# Nanobody swaps against a DUF2218 domain-containing protein

The target was a DUF2218 domain-containing protein from Alphaproteobacteria, possibly a single domain of it. The site was mostly helical, mixing aromatic side chains with lysines, histidines and an arginine.

Target sequence: MISTARLETPNASKYLQQLCKHFAHKVEVRFDETEGHCALPPGPAVLRADADGLTVQVEAEDAKGLIQARFVIDSHLVTFAFREGFTGLDWSRP

Starting nanobody (VHH): QLQLVESGGGLVQPGGSLRLSCEASGFTVSEYFMGWYRQAPGKQRELVAFIFDDGETDYADSVKGRFTISRDNAKNTVYLQMNSLRPEDTAIYYCAKKNLSILPPSGGDYDYWGKGTPVTVSS

In silico complex, binder last:
């Protein structure tokens, strides 16, 4: 099951790198300035940054895992991207 | 038992400086996302500055260039150096431990807040 969301921001690469550095303390992560791959416990997360925004894709085996993966991303971005003034991403339906 | 104890607040004239301290016990500050928040009368609590577990820092635009967050790992303490203070900086300042876990929560994995230290900037 896959879900995708996007945050419109000129700071996408900054947030991608902040997220990946933080996740790397707990799970296997590979990242650069524009792409990140995080082995989150519910399943893999893929982050992509361009000049206009940050795109996040999460994957899980079931709906419960997908909800957990979305929450992990939302809770971190709400905190790290406090300047953007949002309360959660608009995730696609799987 | 987790504790965060803020100190260093008080009354100061515009243009003055204060250094807030947040001494932590029950956990190690360098393992968590630590932040200073403030709440002025009649307003919502807002993030002022934070320091990541890897030592990177960030600031609200209203305080950037005037405030500096830092930590002393040997003393398990987080600081907020506030320079060029303005009347609009008047608030209760709170130290916070933010637990941004990617694993199921366990004991000590929740956010924790200090009781706050009041800062008044007035002539």
């Amino acid at each position: 099951m896959i879900s995708t969301a996007r945050l419109e921001t000129p700071n996408a690469s900054k947030y991608l790198q902040q997220l990946c550095k933080h996740f790397a303390h707990k799970v296997e992560v590979r990242f650069d300035e524009t792409e990140g791959h995080c082995a989150l416990p519910p399943g893999p997360a893929v982050l992509r940054a361009d000049a206009d925004g940050l795109t996040v894709q999460v994957e899980a085996e079931d709906a419960k895992g997908l909800i957990q993966a979305r929450f992990v991303i939302d809770s971190h971005l709400v905190t790290f991207a406090f300047r953007e003034g949002f309360t959660g991403l608009d995730w696609s339906r799987p | 038992q987790l504790q965060l104890v803020e100190s260093g607040g008080g009354l100061v004239q515009p243009g003055g400086s204060l250094r807030l301290s947040c001494e932590a016990s029950g956990f190690t500050v360098s393992e968590y996302f630590m932040g200073w928040y403030r709440q002025a009368p009649g307003k919502q609590r807002e993030l002022v500055a934070f320091i990541f577990d890897d030592g990177e820092t960030d600031y609200a635009d209203s305080v950037k260039g005037r405030f500096t967050i830092s930590r002393d790992n040997a003393k398990n303490t987080v600081y907020l150096q506030m320079n060029s203070l303005r009347p609009e900086d008047t608030a209760i300042y709170y130290c916070a431990k933010k637990n941004l876990s990617i694993l199921p929560p366990s004991g000590g994995d929740y956010d924790y807040w200090g009781k706050g230290t009041p800062v008044t900037v007035s002539s």

Residues are numbered sequentially along each chain, not by an antibody scheme. All structures and binding outcomes were computational estimates, and none was measured.

In the starting model, the binder's Phe33 (CDR1), Leu47 (framework), and Phe50 and Phe52 (CDR2) covered a patch around target Thr79, Phe80 and Phe82. Binder Glu56 formed a salt bridge with target Lys21, and binder Asp58 with target Lys14 and Arg83. In CDR3, Leu100 lay against target His76, Thr79 and Phe80, and Ile102 against target Phe23, Lys26, Pro41 and Val72.

## Step 1: F50Y + D53I + D58Y

After F50Y + D53I + D58Y, predicted binding was reduced, and the starting design remained the current lead. These CDR2 swaps removed two negative charges, including the partner of target Lys14 and Arg83, and added a hydroxyl to the ring touching target Phe82. The variant could not be placed reliably, so its contacts were unknown.

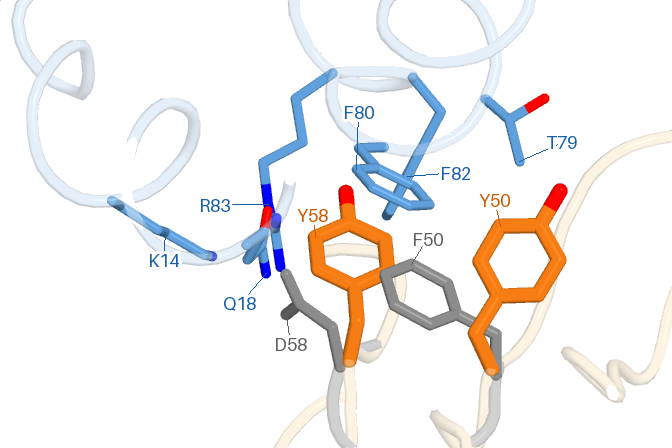
D58Y and F50Y laid onto the earlier pose, with old side chains gray, new ones orange, and target residues including Lys14, Phe82 and Arg83 blue. In every panel, a dashed line is a polar contact in that particular model; the discussion ignores those that don't recur across predictions.

## Step 2: F33L + K98I + I102V + G108Y

The model suggested that F33L + K98I + I102V + G108Y left affinity about where it was, and the swaps were dropped. Binder Leu33 only grazed target Thr79 and Phe80, Val102 lost target Val72, and Tyr108 found no steady partner. Binder Ile98 gained packing against target Thr79, perhaps offsetting the losses.

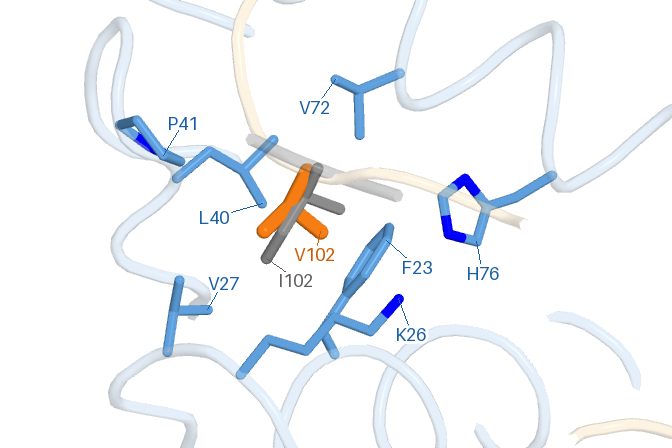
I102V among target Phe23, Lys26, Pro41 and Val72.

## Step 3: F52Y + D53R + D58L + I102K

Compared with the current lead, F52Y + D53R + D58L + I102K produced looser predicted binding and was discarded. No dependable pose emerged. Removing two acids and adding two bases may have suited this basic site poorly, especially with lysine replacing a well-packed isoleucine, but no swap was isolated.

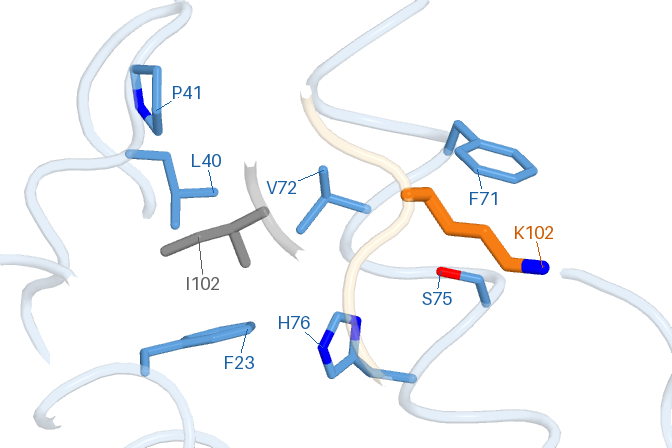
I102K laid onto the earlier pose near target Phe23, Pro41 and Val72.

## Step 4: F33M + E56Y + S101D

Computed binding after F33M + E56Y + S101D was essentially unchanged, so the current lead stayed. Binder Tyr56 traded the salt bridge with target Lys21 for a hydrogen bond to target Gln18 and packing against Gln18 and Phe80. Binder Met33 kept target Thr79 but lost Phe80, while Asp101 remained peripheral. The exchanges may have balanced out.

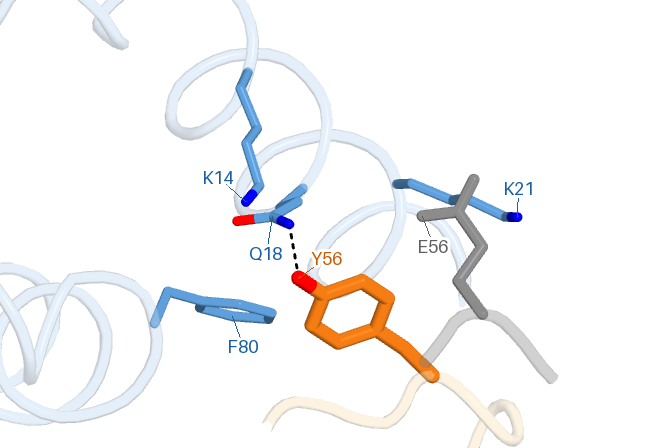
E56Y beside target Gln18, Lys21 and Phe80.

## Step 5: F52W + D53N

Modelling put the affinity of F52W + D53N level with the current lead, and neither swap was kept. The larger ring of binder Trp52 reached target Lys21 as well as Gln18 and Phe80, while Asn53 only brushed target His25. There seemed to be room for more bulk at position 52, without evident reward.

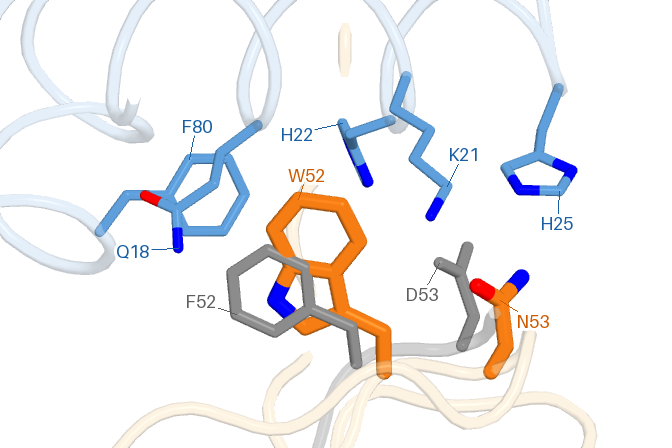
F52W and D53N near target Gln18, Lys21, His25 and Phe80.

## Step 6: F33I + E56T + D58S + S101R

F33I + E56T + D58S + S101R produced roughly equivalent predicted binding and was not adopted. Binder positions 56 and 58 lost their salt bridges, Ile33 retained the old packing, and Arg101 hardly engaged. New contacts may have compensated: binder Ser58 met target Phe82, Phe50 met target Thr79, and Asp53 hydrogen-bonded to target His22.

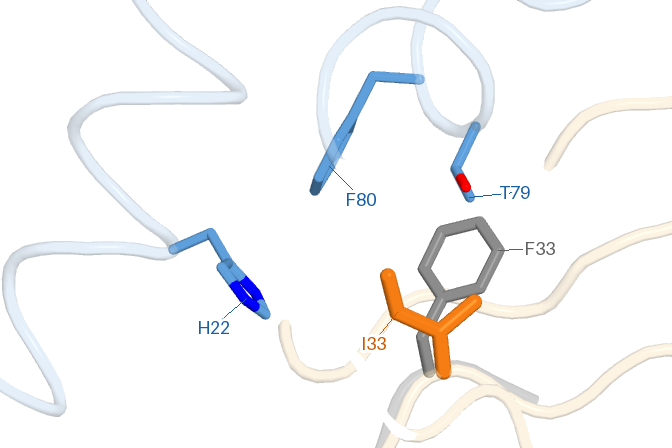
F33I with target His22, Thr79 and Phe80.

## Step 7: F33Y

Expected binding after F33Y was about the same, leaving the starting design in place. Binder Tyr33 hydrogen-bonded to target His22 and packed against it, keeping target Phe80 but giving up Thr79. An extra hydrogen bond need not be a net gain, since polar groups must shed water to form it.

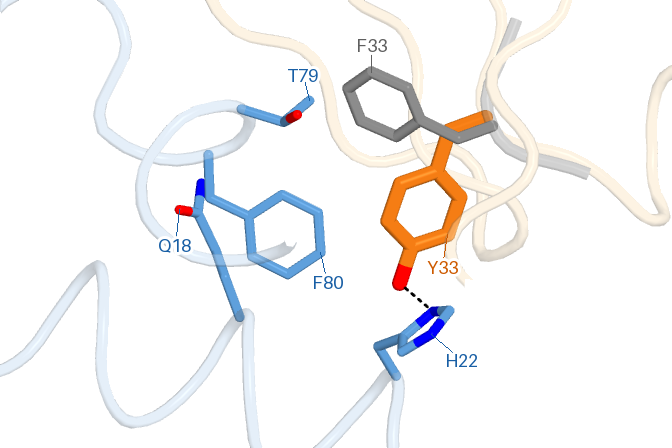
F33Y beside target His22, Thr79 and Phe80.

## Step 8: F33I + S101N + I102V

The model suggested that F33I + S101N + I102V left affinity higher than before, and this became the current lead. Binder Ile33 lay against target His22 and Phe80, and Asn101 against target Lys26. Binder Val102 lost target Val72 but added Val27 and Leu40, while binder Leu103 reached target Pro42.

CDR3 appeared to fit the target's loops more closely. However, F33I and I102V had each appeared in a neutral combination, and S101N was never tested alone, so the credit belonged to the set.

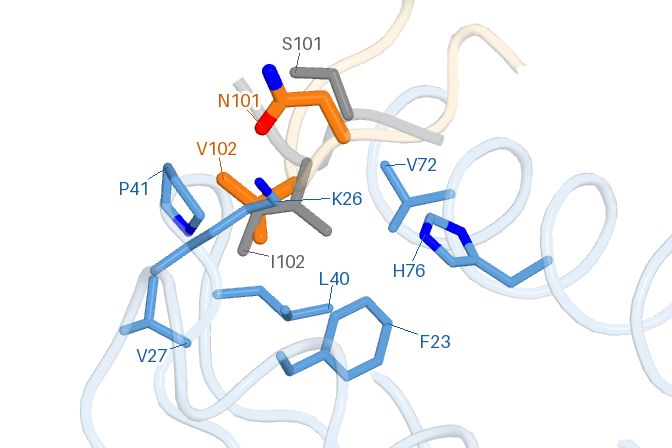
I102V and S101N among target Phe23, Lys26, Val27, Leu40 and Pro41.

## Step 9: L103V + P104H + P105W

Against the current lead, L103V + P104H + P105W gave looser modelled binding and was dropped. The shorter binder Val103 lost target Pro41 and Pro42, and His104 lost target Gln68 and Phe71. Binder Trp105 moved off target Phe71 onto Pro41, Pro42 and Gln68. One large ring apparently could not replace packing spread over three CDR3 residues.

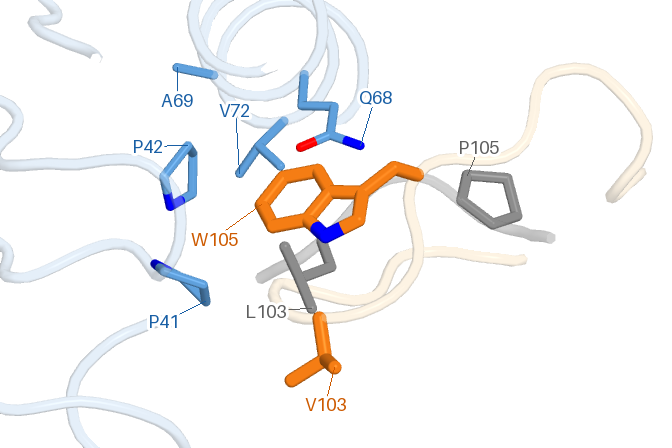
P105W and L103V near target Pro41, Pro42 and Gln68, with the old binder laid onto the new pose.

## Step 10: F50Y + F52N + L103R

Predicted binding after F50Y + F52N + L103R was little changed, and the current lead stood. Binder Tyr50 hydrogen-bonded to target Gln18 and the Phe80 backbone, and covered target Thr79, Phe80 and Phe82. Meanwhile, the small, polar Asn52 nearly let go of target Gln18 and Phe80, and Arg103 kept only target Pro41. Those losses plausibly cancelled the gains.

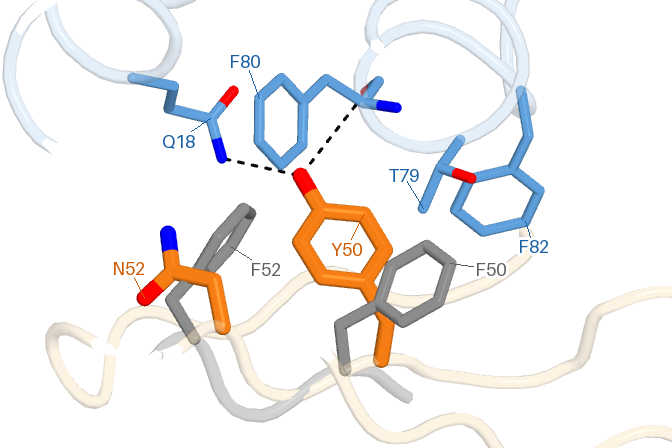
F50Y and F52N with target Gln18, Thr79, Phe80 and Phe82.

## Step 11: D53E + D54Y + D58G + L100P

The model put affinity lower after D53E + D54Y + D58G + L100P, so the swaps were discarded. Binder Glu53 and Tyr54 gained packing, and Pro100 shifted toward target Phe71 and Val72. However, Gly58 had no side chain to offer target Lys14 and Arg83, and binder Glu56 lost its bridge to target Lys21. The missing charge pairs may have outweighed the new contacts.

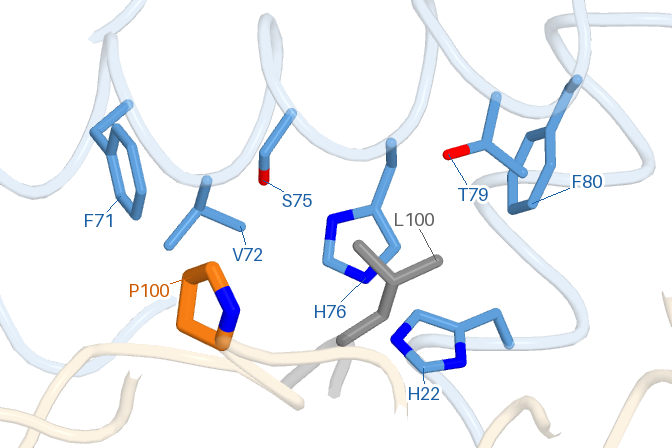
L100P near target Phe71, Val72, Ser75 and His76.

## Step 12: F52M + E56D + N101D + P104G

F52M + E56D + N101D + P104G produced tighter predicted binding, and all four swaps entered the current lead. The flexible binder Met52 added target His22 to Gln18 and Phe80, while binder Phe50 gained target Phe80 and Phe82. The shorter Asp56 still paired with target Lys21. Binder Asp101 and Gly104 gave up packing, so a better CDR2 fit was a plausible, unproven explanation.

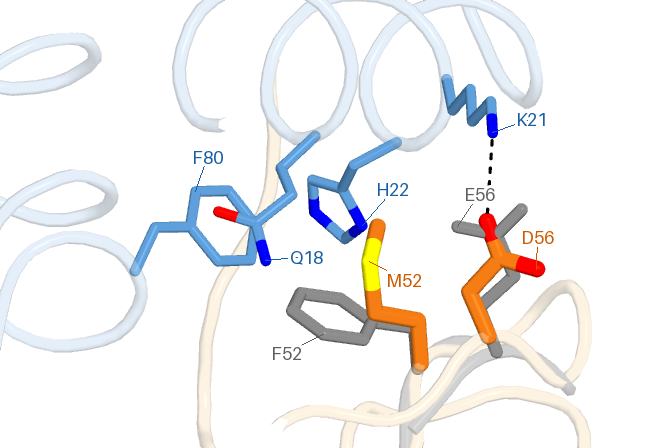
F52M and E56D beside target Gln18, Lys21, His22 and Phe80.

## Step 13: D56Y + D58Y + L100N + D101Q

Computed binding after D56Y + D58Y + L100N + D101Q was sharply reduced, and the variant was set aside. It had no trustworthy pose. The swaps removed the acids paired with target Lys14, Lys21 and Arg83, and put a polar amide where leucine had rested on target Ser75, His76 and Thr79. Either change could have contributed.

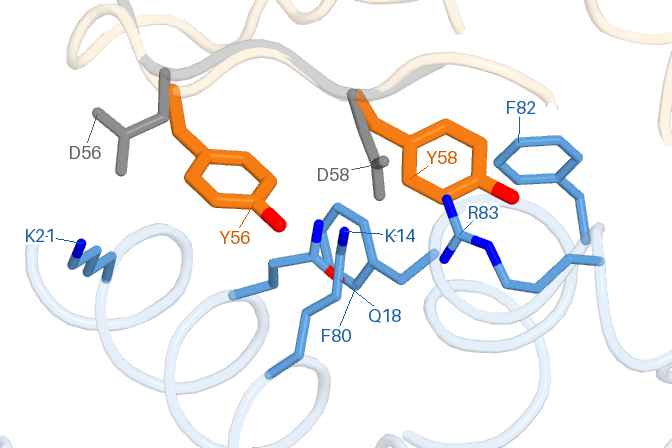
D58Y and D56Y laid onto the earlier pose near target Lys14, Lys21 and Arg83.

## Step 14: D54N

The model suggested that D54N raised affinity, and it joined the current lead. This CDR2 swap replaced a carboxylate with a neutral amide of similar size. Both versions only skimmed target Lys21 and His25, so the contacts did not explain the gain.

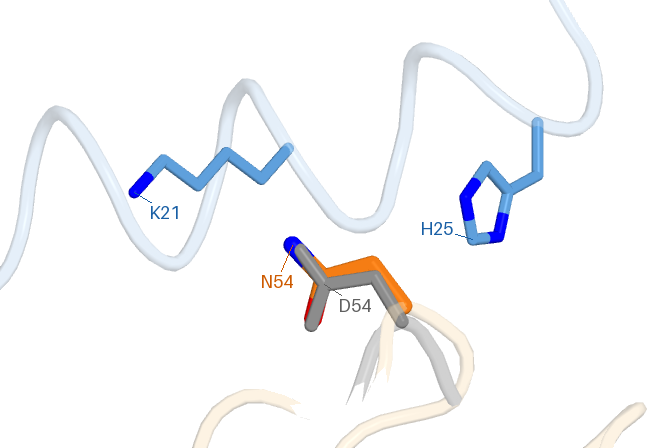
D54N near target Lys21 and His25.

## Step 15: D53L + D58S + K98P + L103T

Relative to the current lead, D53L + D58S + K98P + L103T gave far looser predicted binding and was rejected. No reliable complex emerged. The swaps removed binder Asp53, which had hydrogen-bonded to target His22, and the charge at position 58, while proline may have distorted CDR3. D58S had been tolerated in step 6, so it could not simply take the blame.

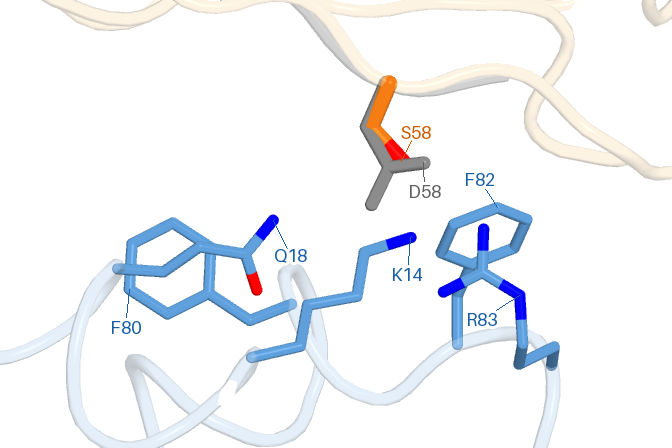
D58S laid onto the earlier pose near target Lys14, Gln18 and Arg83.

## Step 16: D58Y

Expected binding after D58Y alone was greatly reduced, and the aspartate stayed. Binder Asp58 had bridged target Lys14 and Arg83 and hydrogen-bonded to target Gln18, whereas the variant could not be positioned with confidence. Since the small serine had once been accommodated, tyrosine's bulk probably compounded the loss of charge.

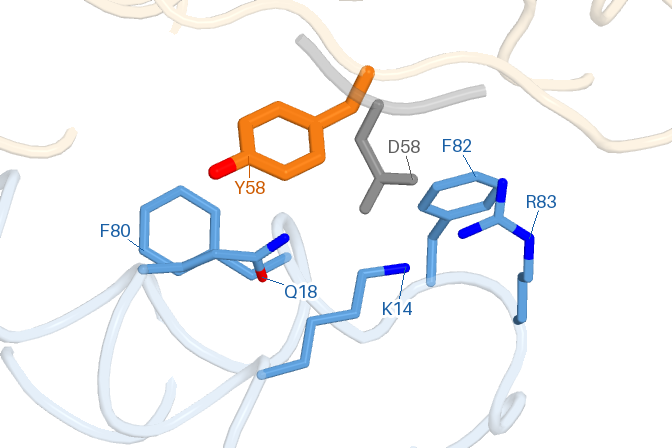
D58Y with target Lys14, Gln18, Phe82 and Arg83.

## Step 17: N54D + K98I + P105I

Modelling indicated that N54D + K98I + P105I left affinity lower than before, and the set was dropped. Binder Asp54 and Ile98 packed against target His25 and Thr79, respectively, and Ile105 retained target Phe71, so the contacts offered no clear cause. Reversing step 14 was a reasonable suspect, though two other swaps came with it.

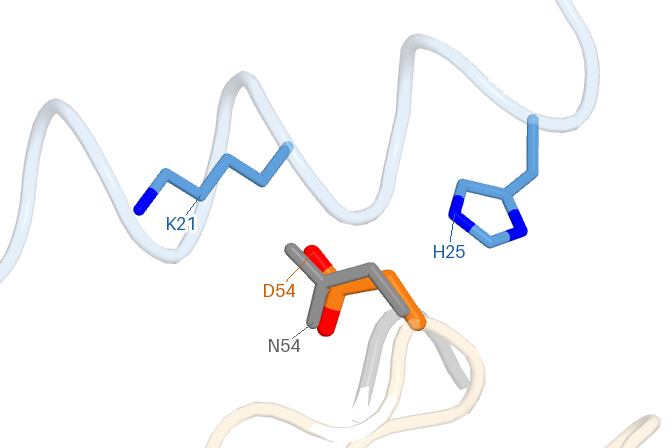
N54D beside target Lys21 and His25.

## Step 18: L103Y + P105N

L103Y + P105N produced tighter computed binding than the current lead and was carried forward. Binder Tyr103 stayed against target Pro41, and Asn105 exchanged packing on target Phe71 for a hydrogen bond to Gln68. Elsewhere, binder Asp61 regained its salt bridge with target Arg83, and Val102 regained target Leu40. Aromatic rings often sit well against proline, which may have helped, but the two swaps were not separated.

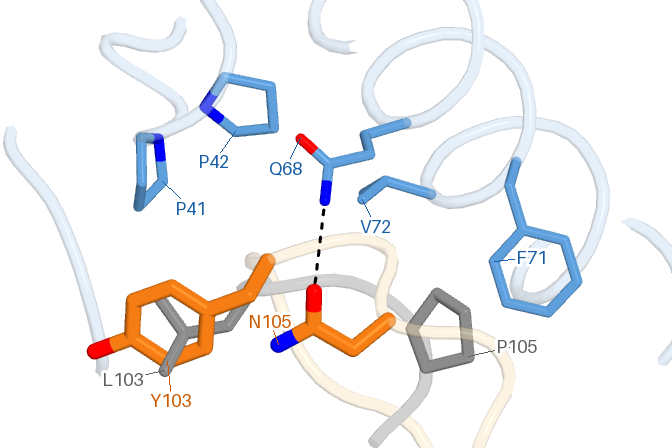
L103Y and P105N near target Pro41, Gln68 and Phe71.

## The resulting design

The design from step 18 was the best overall, with a confidently modelled interface and far better predicted binding than the start. Its net changes were F33I + F52M + D54N + E56D + S101D + I102V + L103Y + P104G + P105N.

Final sequence: QLQLVESGGGLVQPGGSLRLSCEASGFTVSEYIMGWYRQAPGKQRELVAFIMDNGDTDYADSVKGRFTISRDNAKNTVYLQMNSLRPEDTAIYYCAKKNLDVYGNSGGDYDYWGKGTPVTVSS

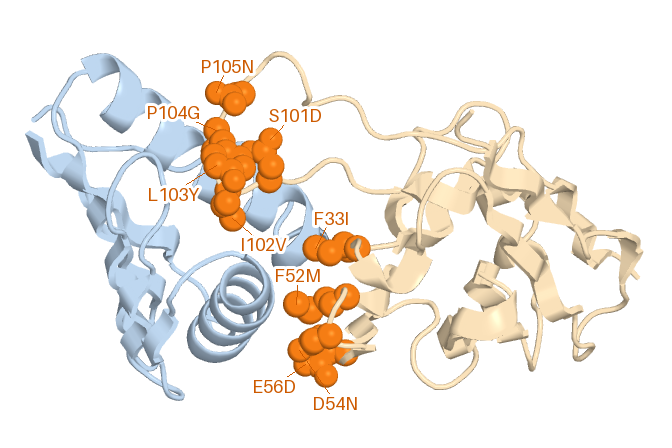
The whole final complex, with the target pale blue, the binder pale orange, and side chains that differ from the start as orange spheres.

## What this target wants from a binder

The predictions favored acids facing the target's basic residues: binder Asp58 for target Lys14 and Arg83, supported by binder Asp61, and Asp56 for target Lys21. Position 56 was the more forgiving, and acidity did not help everywhere, since neutral asparagine was preferred at binder position 54.

They also favored nonpolar cover over target Thr79, Phe80 and Phe82, supplied by binder Ile33, Leu47, Phe50 and Met52, with binder Asp53 hydrogen-bonding to target His22. In CDR3, the preferred arrangement placed Leu100 on target Ser75 and His76, compact Val102 among target Phe23, Lys26, Leu40 and Pro41, Tyr103 on target Pro41, and polar Asn105 at target Gln68. Most of these preferences came from combined swaps.

The clearest thing to avoid was tyrosine at binder position 58. More tentatively, the predictions disfavored stripping several CDR2 acids without compensating contacts, putting polar or charged residues at binder positions 100 and 102, shortening the side chain at 103, and introducing proline at 98 or 100.